Client: Which surface does this minibinder cover on its target, dynein light chain roadblock from Oomycota?

Target: MSEVEETLERIKNHKGVEGYVIADKNGAVLRRHPHMDPANAERYSTYMKELTTKARGVVRDLNPKNDLQYLRIRLKKFEILVAHEKEFLVIVIQKWSPTAA

Starting binder: MTLDEFVDEEIERAKRFFEEYGIEDPEEDIEFLEKMGEAIKRIGKRNKDAPFYEVLAELTKMLVDDILEERLEEKEENQ

In silico complex, binder last:
């Protein structure tokens, strides 16, 4: 019970997201975090749409009853989270680090 | 508070802001936020682990904050 309340408090204080891009199903950028360069936001949208499309196809070829849920792409200092839902392609760039033991 | 509840509260915060500050033509922003909010909720249901849940909540807050700041700046520049 109290652990649920502590989880909600962590959500309020989470500050890992460095940027985001919201695109339509064709990859056109609908919104971006203002600190992201517009041209760079379009590159993220284009590449992530291509990658997600390919990954979705691979998942379906491996098992037609399955469907891609999301991608997590781990980089040296960042993680890119990509999910497609309804008319949106959602791209989040967040800082990551190993949790202290 | 659940992710769904947080998303709903952020959208309501935006709606109250638009009314309180007299933001012109808020309908497209409201429609976007409601559609995006539903997408965020559905993504969260697929991915309930704590790190992803926190990312989606942070995304929602940043998205709303960015829209509100942009619209307020536009209003002040047009005065």
């Amino acid at each position: 019970m109290s652990e649920v309340e502590e989880t909600l408090e962590r959500i309020k204080n989470h500050k890992g997201v460095e940027g985001y891009v919201i695109a339509d199903k064709n990859g056109a950028v609908l919104r971006r975090h203002p600190h992201m360069d517009p041209a760079n936001a379009e590159r993220y949208s284009t590449y992530m749409k291509e990658l997600t499309t390919k990954a979705r196809g691979v998942v379906r070829d491996l098992n037609p009853k399955n469907d891609l849920q999301y991608l997590r792409i781990r980089l040296k200092k960042f993680e890119i989270l990509v999910a497609h839902e309804k008319e949106f392609l959602v791209i989040v760039i967040q800082k990551w680090s190993p949790t202290a033991a | 508070m659940t992710l769904d509840e947080f998303v709903d509260e952020e959208i309501e915060r935006a709606k109250r802001f638009f009314e309180e500050y007299g933001i012109e033509d808020p309908e497209e922003d409201i429609e976007f936020l409601e559609k995006m909010g539903e997408a965020i909720k559905r993504i969260g249901k697929r991915n309930k682990d704590a790190p992803f849940y926190e990312v989606l909540a942070e995304l929602t807050k940043m998205l709303v904050d960015d829209i509100l700041e942009e619209r307020l700046e536009e209003k002040e520049e047009n005065q």

Consultant: Its second and third helices lie across the target's sheet, over Tyr20, Ile22, Leu81, Phe88, Val90 and Val92, with polar residues around the rim. All structures and effects here come from computation, not experiment. Substitutions are always in the binder, and the partners they touch belong to the target. The starting binder is the parent sequence until a design improves on it.

Client: Phe32 rests on Ile22, Arg31 and Phe88, Phe52 on Tyr70 and Leu81, and Leu59 on Tyr20 and Val92. Which way does Phe32→Ala/Phe52→Thr/Leu59→Tyr shift affinity?

Consultant: Sharply downward, by prediction. No reliable bound arrangement emerges. Removing two rings while enlarging a central residue probably spoils the hydrophobic fit.

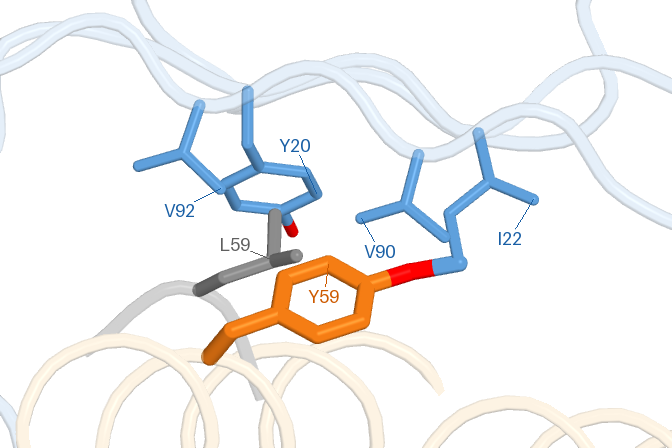
Leu59→Tyr near Tyr20, Ile22 and Val92, with the old side chain gray, the new orange and target residues blue. Dashes in these pictures mark polar contacts in a single prediction; the text goes by what most predictions agree on, which may be fewer bonds.

Client: Lys35 pairs with Glu87, and Glu58 hydrogen-bonds to the backbone of Gly16 and Val17. Does Phe32→Tyr/Lys35→Arg/Glu58→Gln retain less affinity than the parent sequence?

Consultant: Yes, it is predicted to retain less. Arg35 keeps the salt bridge, but Tyr32 loses Ile22 and Gln58 loses the backbone bonds; either loss could matter.

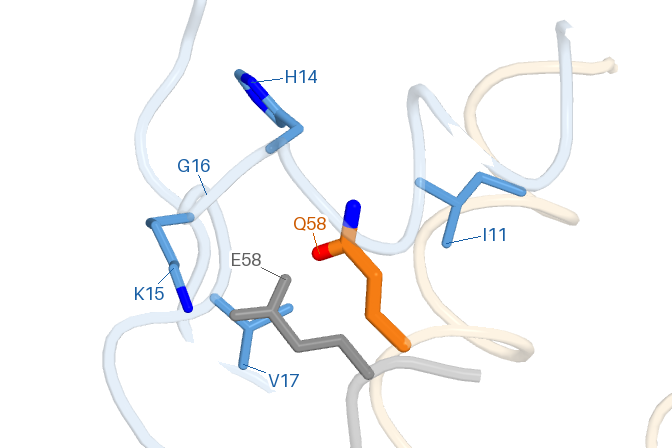
Glu58→Gln beside Lys15, Gly16 and Val17.

Client: Met62 touches Val17 and His33, and Leu63 touches Tyr20 and Arg31. What does Met62→Trp/Leu63→Ala do to the interaction?

Consultant: It loosens greatly in the model. Trp62 adds Tyr20, Ala63 hardly reaches the target, and the binder shifts. Moving bulk between these neighbors seems to disturb the seating.

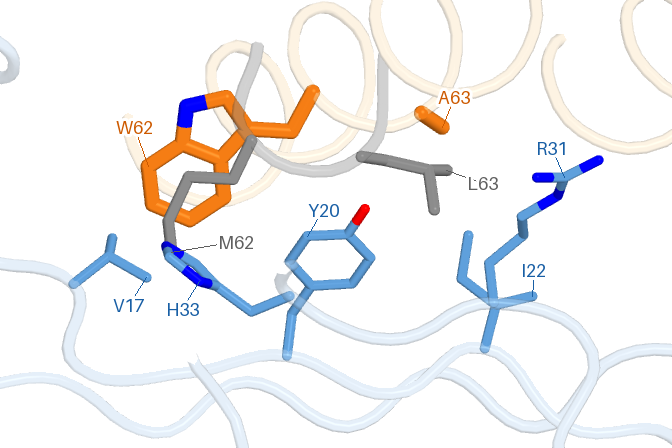
Met62→Trp/Leu63→Ala near Val17, Tyr20 and His33.

Client: Ala50 grazes Arg10, and Glu58 holds the Gly16–Val17 backbone. Does Ala50→Arg/Glu58→Ala outperform the parent sequence?

Consultant: No, it is predicted to fall far short. Arg50 bonds to Glu3 and Thr7, but Ala58 has no side-chain acceptor and makes little contact, which may outweigh that gain.

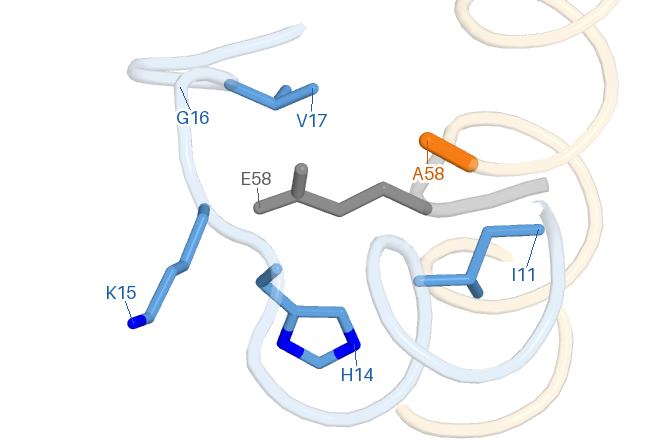
Glu58→Ala near Ile11, Gly16 and Val17.

Client: Val55 sits on Leu81 and Val92, Glu58 on Val17, and Leu63 on Tyr20 and Arg31. Where does Val55→Ile/Glu58→Leu/Leu63→Tyr move affinity?

Consultant: Predicted affinity is about unchanged, so the parent sequence stays. Ile55 keeps Val92, Leu58 lies against Ile11 and Val17, and Tyr63 meets Tyr20 and Ile22. Hydrophobic packing may offset the lost hydrogen bonds.

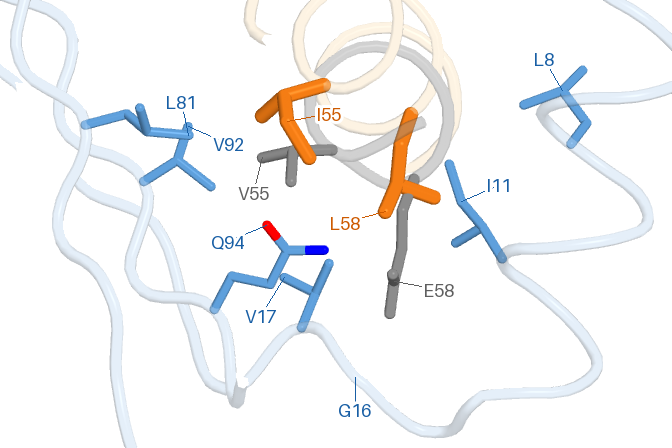
Glu58→Leu/Val55→Ile near Ile11, Val17, Leu81 and Val92.

Client: Ala39 touches Glu85, while Tyr53 has no regular partner. Is Ala39→Glu/Tyr53→Phe the weaker binder?

Consultant: No, its computed affinity is similar. Glu39 hydrogen-bonds to the backbone from Lys86 to Phe88, and Phe53 meets Thr7 and Arg10. Repulsion from Glu87 may cancel the benefit.

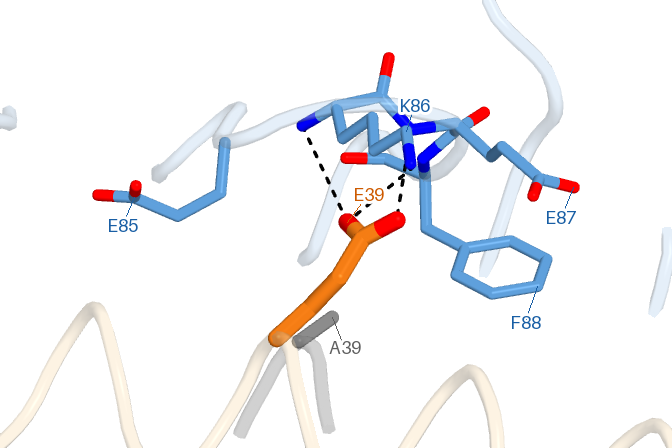
Ala39→Glu beside Glu85, Lys86, Glu87 and Phe88.

Client: Arg46 bonds to Gln69 and Glu85, Ala39 touches Glu85, and Leu63 touches Tyr20 and Arg31. What does Ala39→His/Arg46→Asn/Leu63→Trp do?

Consultant: The modelled interaction is much looser. His39 reaches Phe88 and Trp63 reaches Ile22, but short, neutral Asn46 loses the hydrogen bonds and salt bridge, a plausible part of the cost.

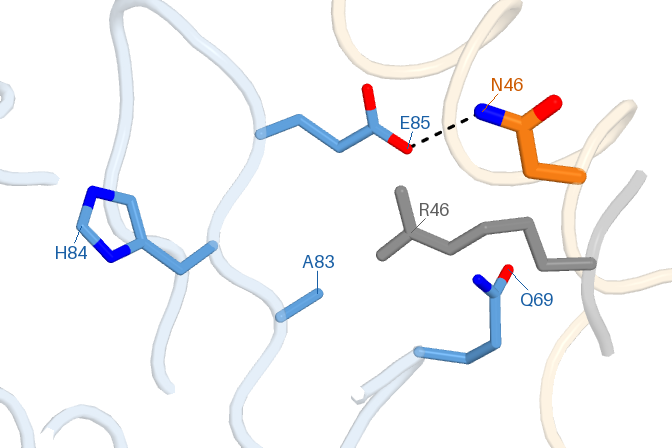
Arg46→Asn near Gln69 and Glu85.

Client: Pro51 only brushes Arg72, and Phe32 spans Ile22, Arg31 and Phe88. Does Phe32→Ile/Pro51→Leu beat the parent sequence?

Consultant: No, it underperforms in the prediction. Leu51 adds nothing, Ile32 has no lasting contact, and the binder moves. Isoleucine probably lacks the ring's reach.

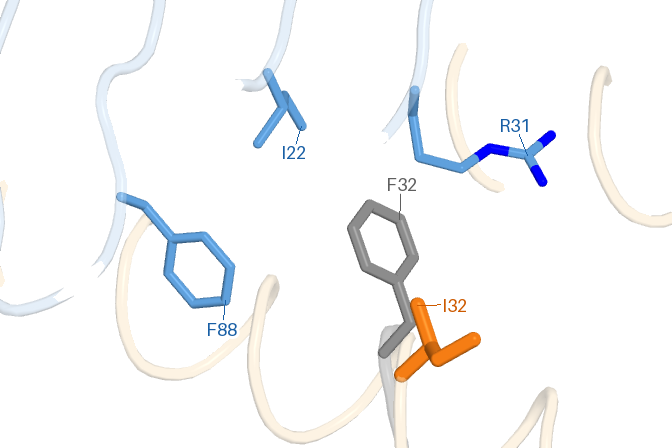
Phe32→Ile near Ile22, Arg31 and Phe88.

Client: Glu54 lies against His14, Lys35 pairs with Glu87, and Glu58 bonds to Gly16 and Val17. Which way does affinity go with Lys35→Tyr/Glu54→Lys/Glu58→Asn?

Consultant: Downward, as modelled. Tyr35 keeps Phe88 without the salt bridge, Lys54 disengages, and Asn58 merely skims Gln94. The binder shifts, perhaps because polar anchors go on both helices.

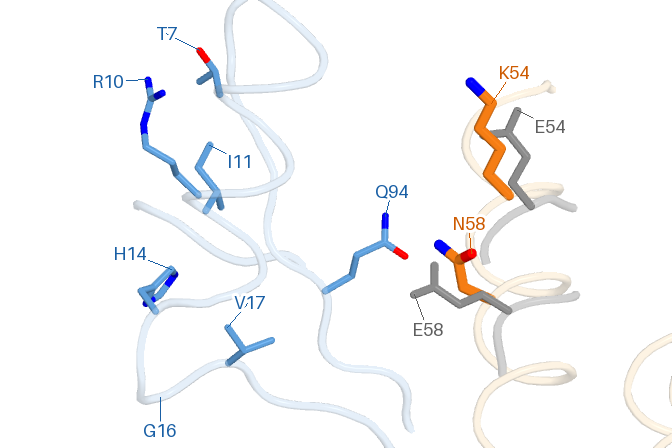
Glu58→Asn/Glu54→Lys near His14, Val17 and Gln94.

Client: Ile43 contacts Ala83, Glu85 and Val90, and Arg46 bonds to Gln69 and Glu85. Does Ile43→Lys/Arg46→Gln give up affinity?

Consultant: No, it is expected to hold about the same. Lys43 pairs with Glu85 and bonds to the backbone of Gln69 and His84, while Gln46 bonds to Glu85. Lysine apparently takes over the arginine's role.

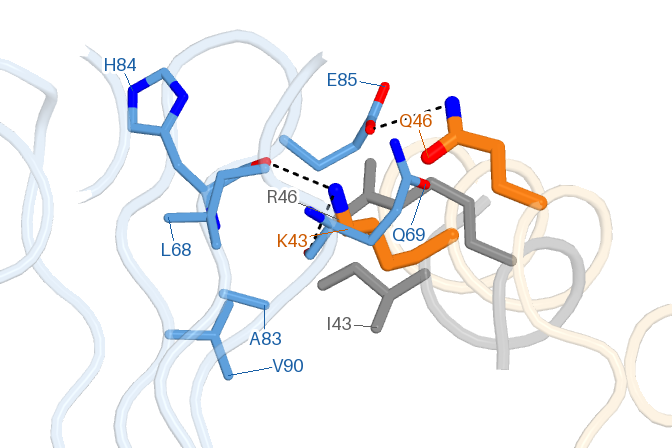
Ile43→Lys/Arg46→Gln near Gln69, His84 and Glu85.

Client: Lys61 has no stable partner, and Leu63 touches Tyr20 and Arg31. What does Lys61→Gln/Leu63→Val do to the interaction?

Consultant: It tightens in the prediction, making this design the parent sequence. Gln61 grazes Lys15, and Val63 keeps Tyr20. Elsewhere, binder residues Phe32, Ala39 and Leu59 gain Leu30, Phe88 and Ile22, respectively. The helices may settle better, though neither substitution is tested alone.

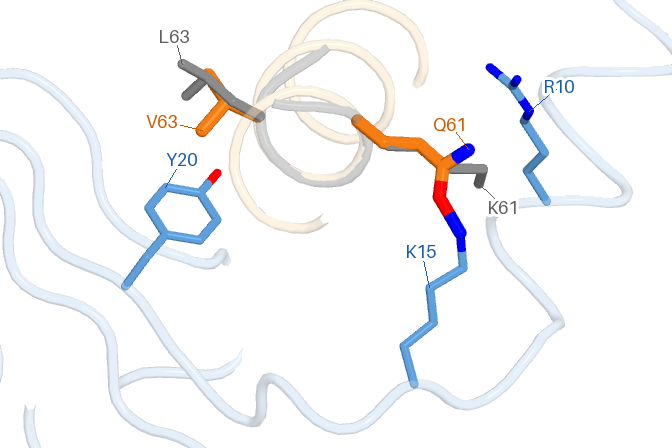
Leu63→Val/Lys61→Gln near Lys15 and Tyr20, with the old binder overlaid on the new pose.

Client: Tyr21 has no consistent contact, Asn47 touches Tyr70, and Met62 lies by Val17 and His33. Is Tyr21→Trp/Asn47→His/Met62→Phe an improvement?

Consultant: No, predicted binding is far weaker. Trp21 stays disengaged, His47 adds Gln69, and Phe62 trades His33 for Tyr20. As with tryptophan, a rigid ring may fit worse than flexible methionine.

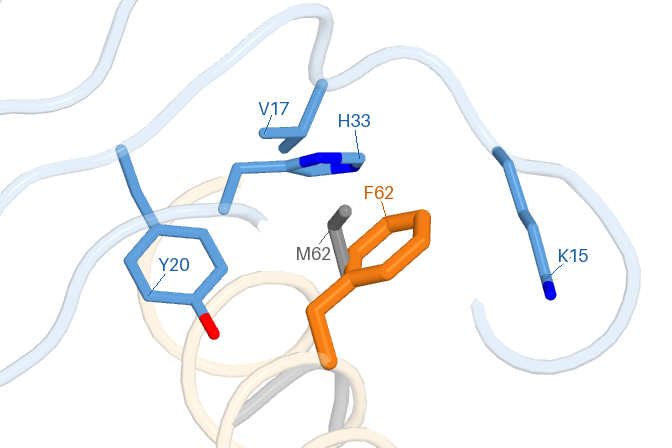
Met62→Phe near Val17, Tyr20 and His33, with the old binder overlaid on the new pose.

Client: Arg42 pairs with Glu85, Glu70 pairs with Arg31, and Asp49 lacks a partner. How does Arg42→His/Asp49→Trp/Glu70→Tyr shift affinity?

Consultant: Computed affinity drops. His42 hydrogen-bonds to Glu85, Trp49 leans on Arg72, and Tyr70 of the binder disengages. The new contacts probably don't repay the lost charge pairs.

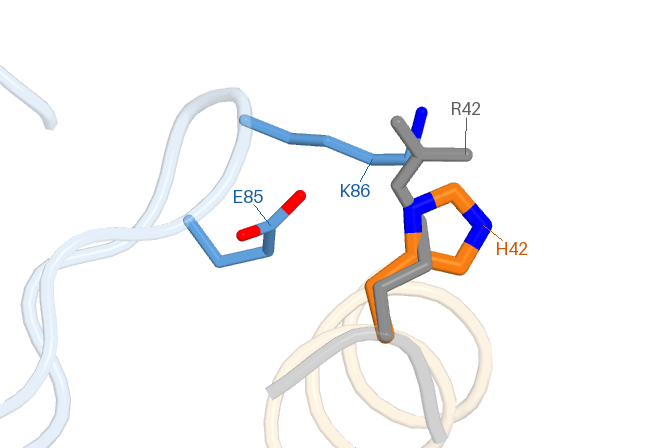
Arg42→His beside Glu85 and Lys86.

Client: Ala39 touches Glu85 and Phe88, Glu58 bonds to Gly16 and Val17, and Glu69 has no fixed partner. Does Ala39→Val/Glu58→Ile/Glu69→Pro retain less affinity?

Consultant: Yes, by prediction. Val39 keeps its partners, and Ile58 meets His14 and Val17 without hydrogen bonding. Pro69 makes no lasting contact but could disrupt its helix.

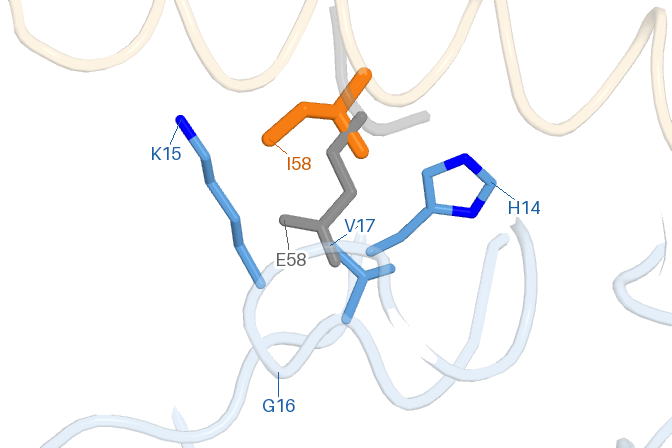
Glu58→Ile near His14, Gly16 and Val17.

Client: Met36 rests on Ile22 and Phe88, while Pro51 and Tyr53 have no steady partners. What does Met36→Leu/Pro51→Asp/Tyr53→Leu do?

Consultant: It tightens the modelled interaction and becomes the parent sequence. Leu36 keeps the same partners, and Leu53 stays free. Asp51 forms a salt bridge with Arg72, and the binder's Asp49 now bonds to Arg72 and Tyr70. This charge complementarity is a likely contributor.

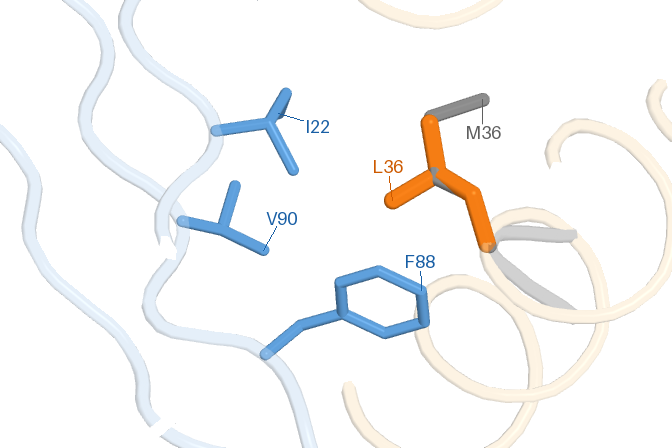
Met36→Leu near Ile22, Phe88 and Val90, with the old binder overlaid on the new pose.

Client: Ala57 touches Ile11, Glu58 bonds to Val17, and Asp66 bonds to Tyr20 and His33. Does Ala57→Val/Glu58→Gln/Asp66→Met outperform the parent sequence?

Consultant: No, it is predicted to underperform. Gln58 keeps the backbone bond, but Val57 loses Ile11 and Met66 retains only Pro34. Losing the aspartate's hydrogen bonds probably hurts.

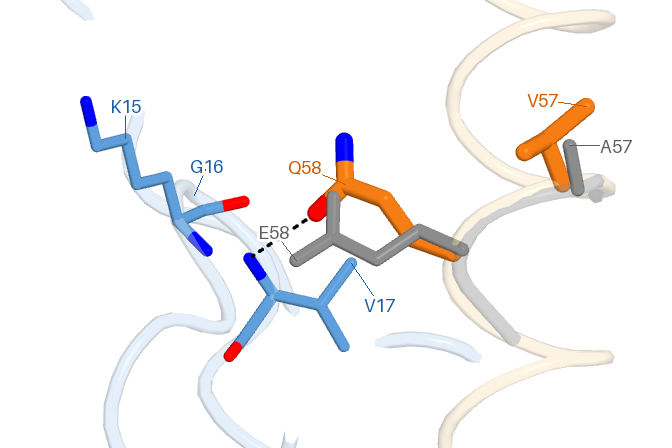
Glu58→Gln/Ala57→Val near Lys15, Gly16 and Val17, with the old binder overlaid on the new pose.

Client: Phe32 covers Ile22, Leu30, Arg31 and Phe88, Arg46 bonds to Gln69, His84 and Glu85, and Ala50 grazes Arg10. Where does Phe32→Thr/Arg46→Trp/Ala50→Asp take affinity?

Consultant: Downward, in the prediction. Thr32 and Asp50 find no stable partners, and Trp46 lies on Gln69, Tyr70 and Glu85 without the polar bonds. A hydrophobic anchor and a charged one both appear lost.

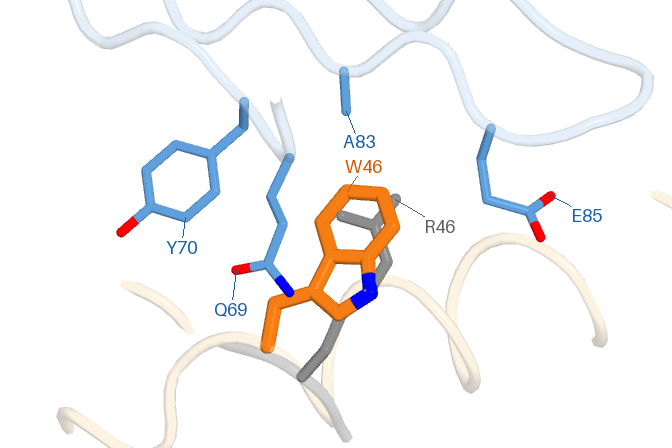
Arg46→Trp near Gln69, Tyr70 and Glu85, with the old binder overlaid on the new pose.

Client: Which design is best overall?

Consultant: The one carrying Met36→Leu/Pro51→Asp/Tyr53→Leu/Lys61→Gln/Leu63→Val. It is predicted to bind far better than the start, with a confidently modelled interface.

Final binder: MTLDEFVDEEIERAKRFFEEYGIEDPEEDIEFLEKLGEAIKRIGKRNKDADFLEVLAELTQMVVDDILEERLEEKEENQ

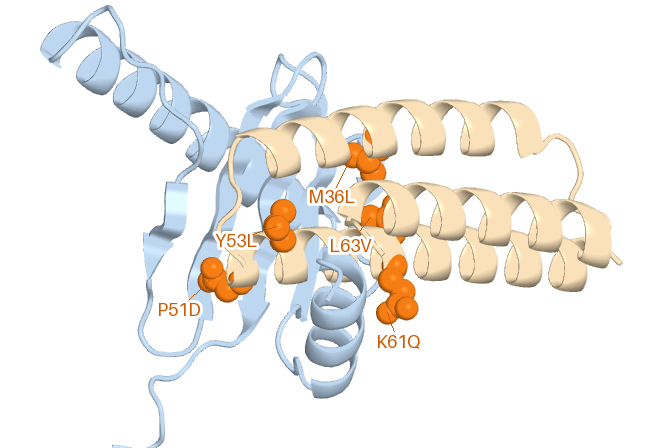
The final complex, with the target pale blue, the binder pale orange and side chains differing from the start as orange spheres.

Client: What does this target want from a binder?

Consultant: The predictions favor a hydrophobic center: Phe32 and Leu36 over Ile22 and Phe88, Phe52 and Val55 over Leu81, and Leu59, flexible Met62 and compact Val63 around Tyr20.

At the rim, they favor acids at binder positions 49 and 51 facing Arg72, and a long positive side chain at 46, or alternatively 43, facing Glu85. Asp66 suits Tyr20 and His33. Glu58 suits the Val17 backbone, although a design with leucine there holds level.

They disfavor replacing Phe32, putting rings at 62, and removing polar anchors without compensation. Since every design combines substitutions, these preferences for individual positions remain inferences.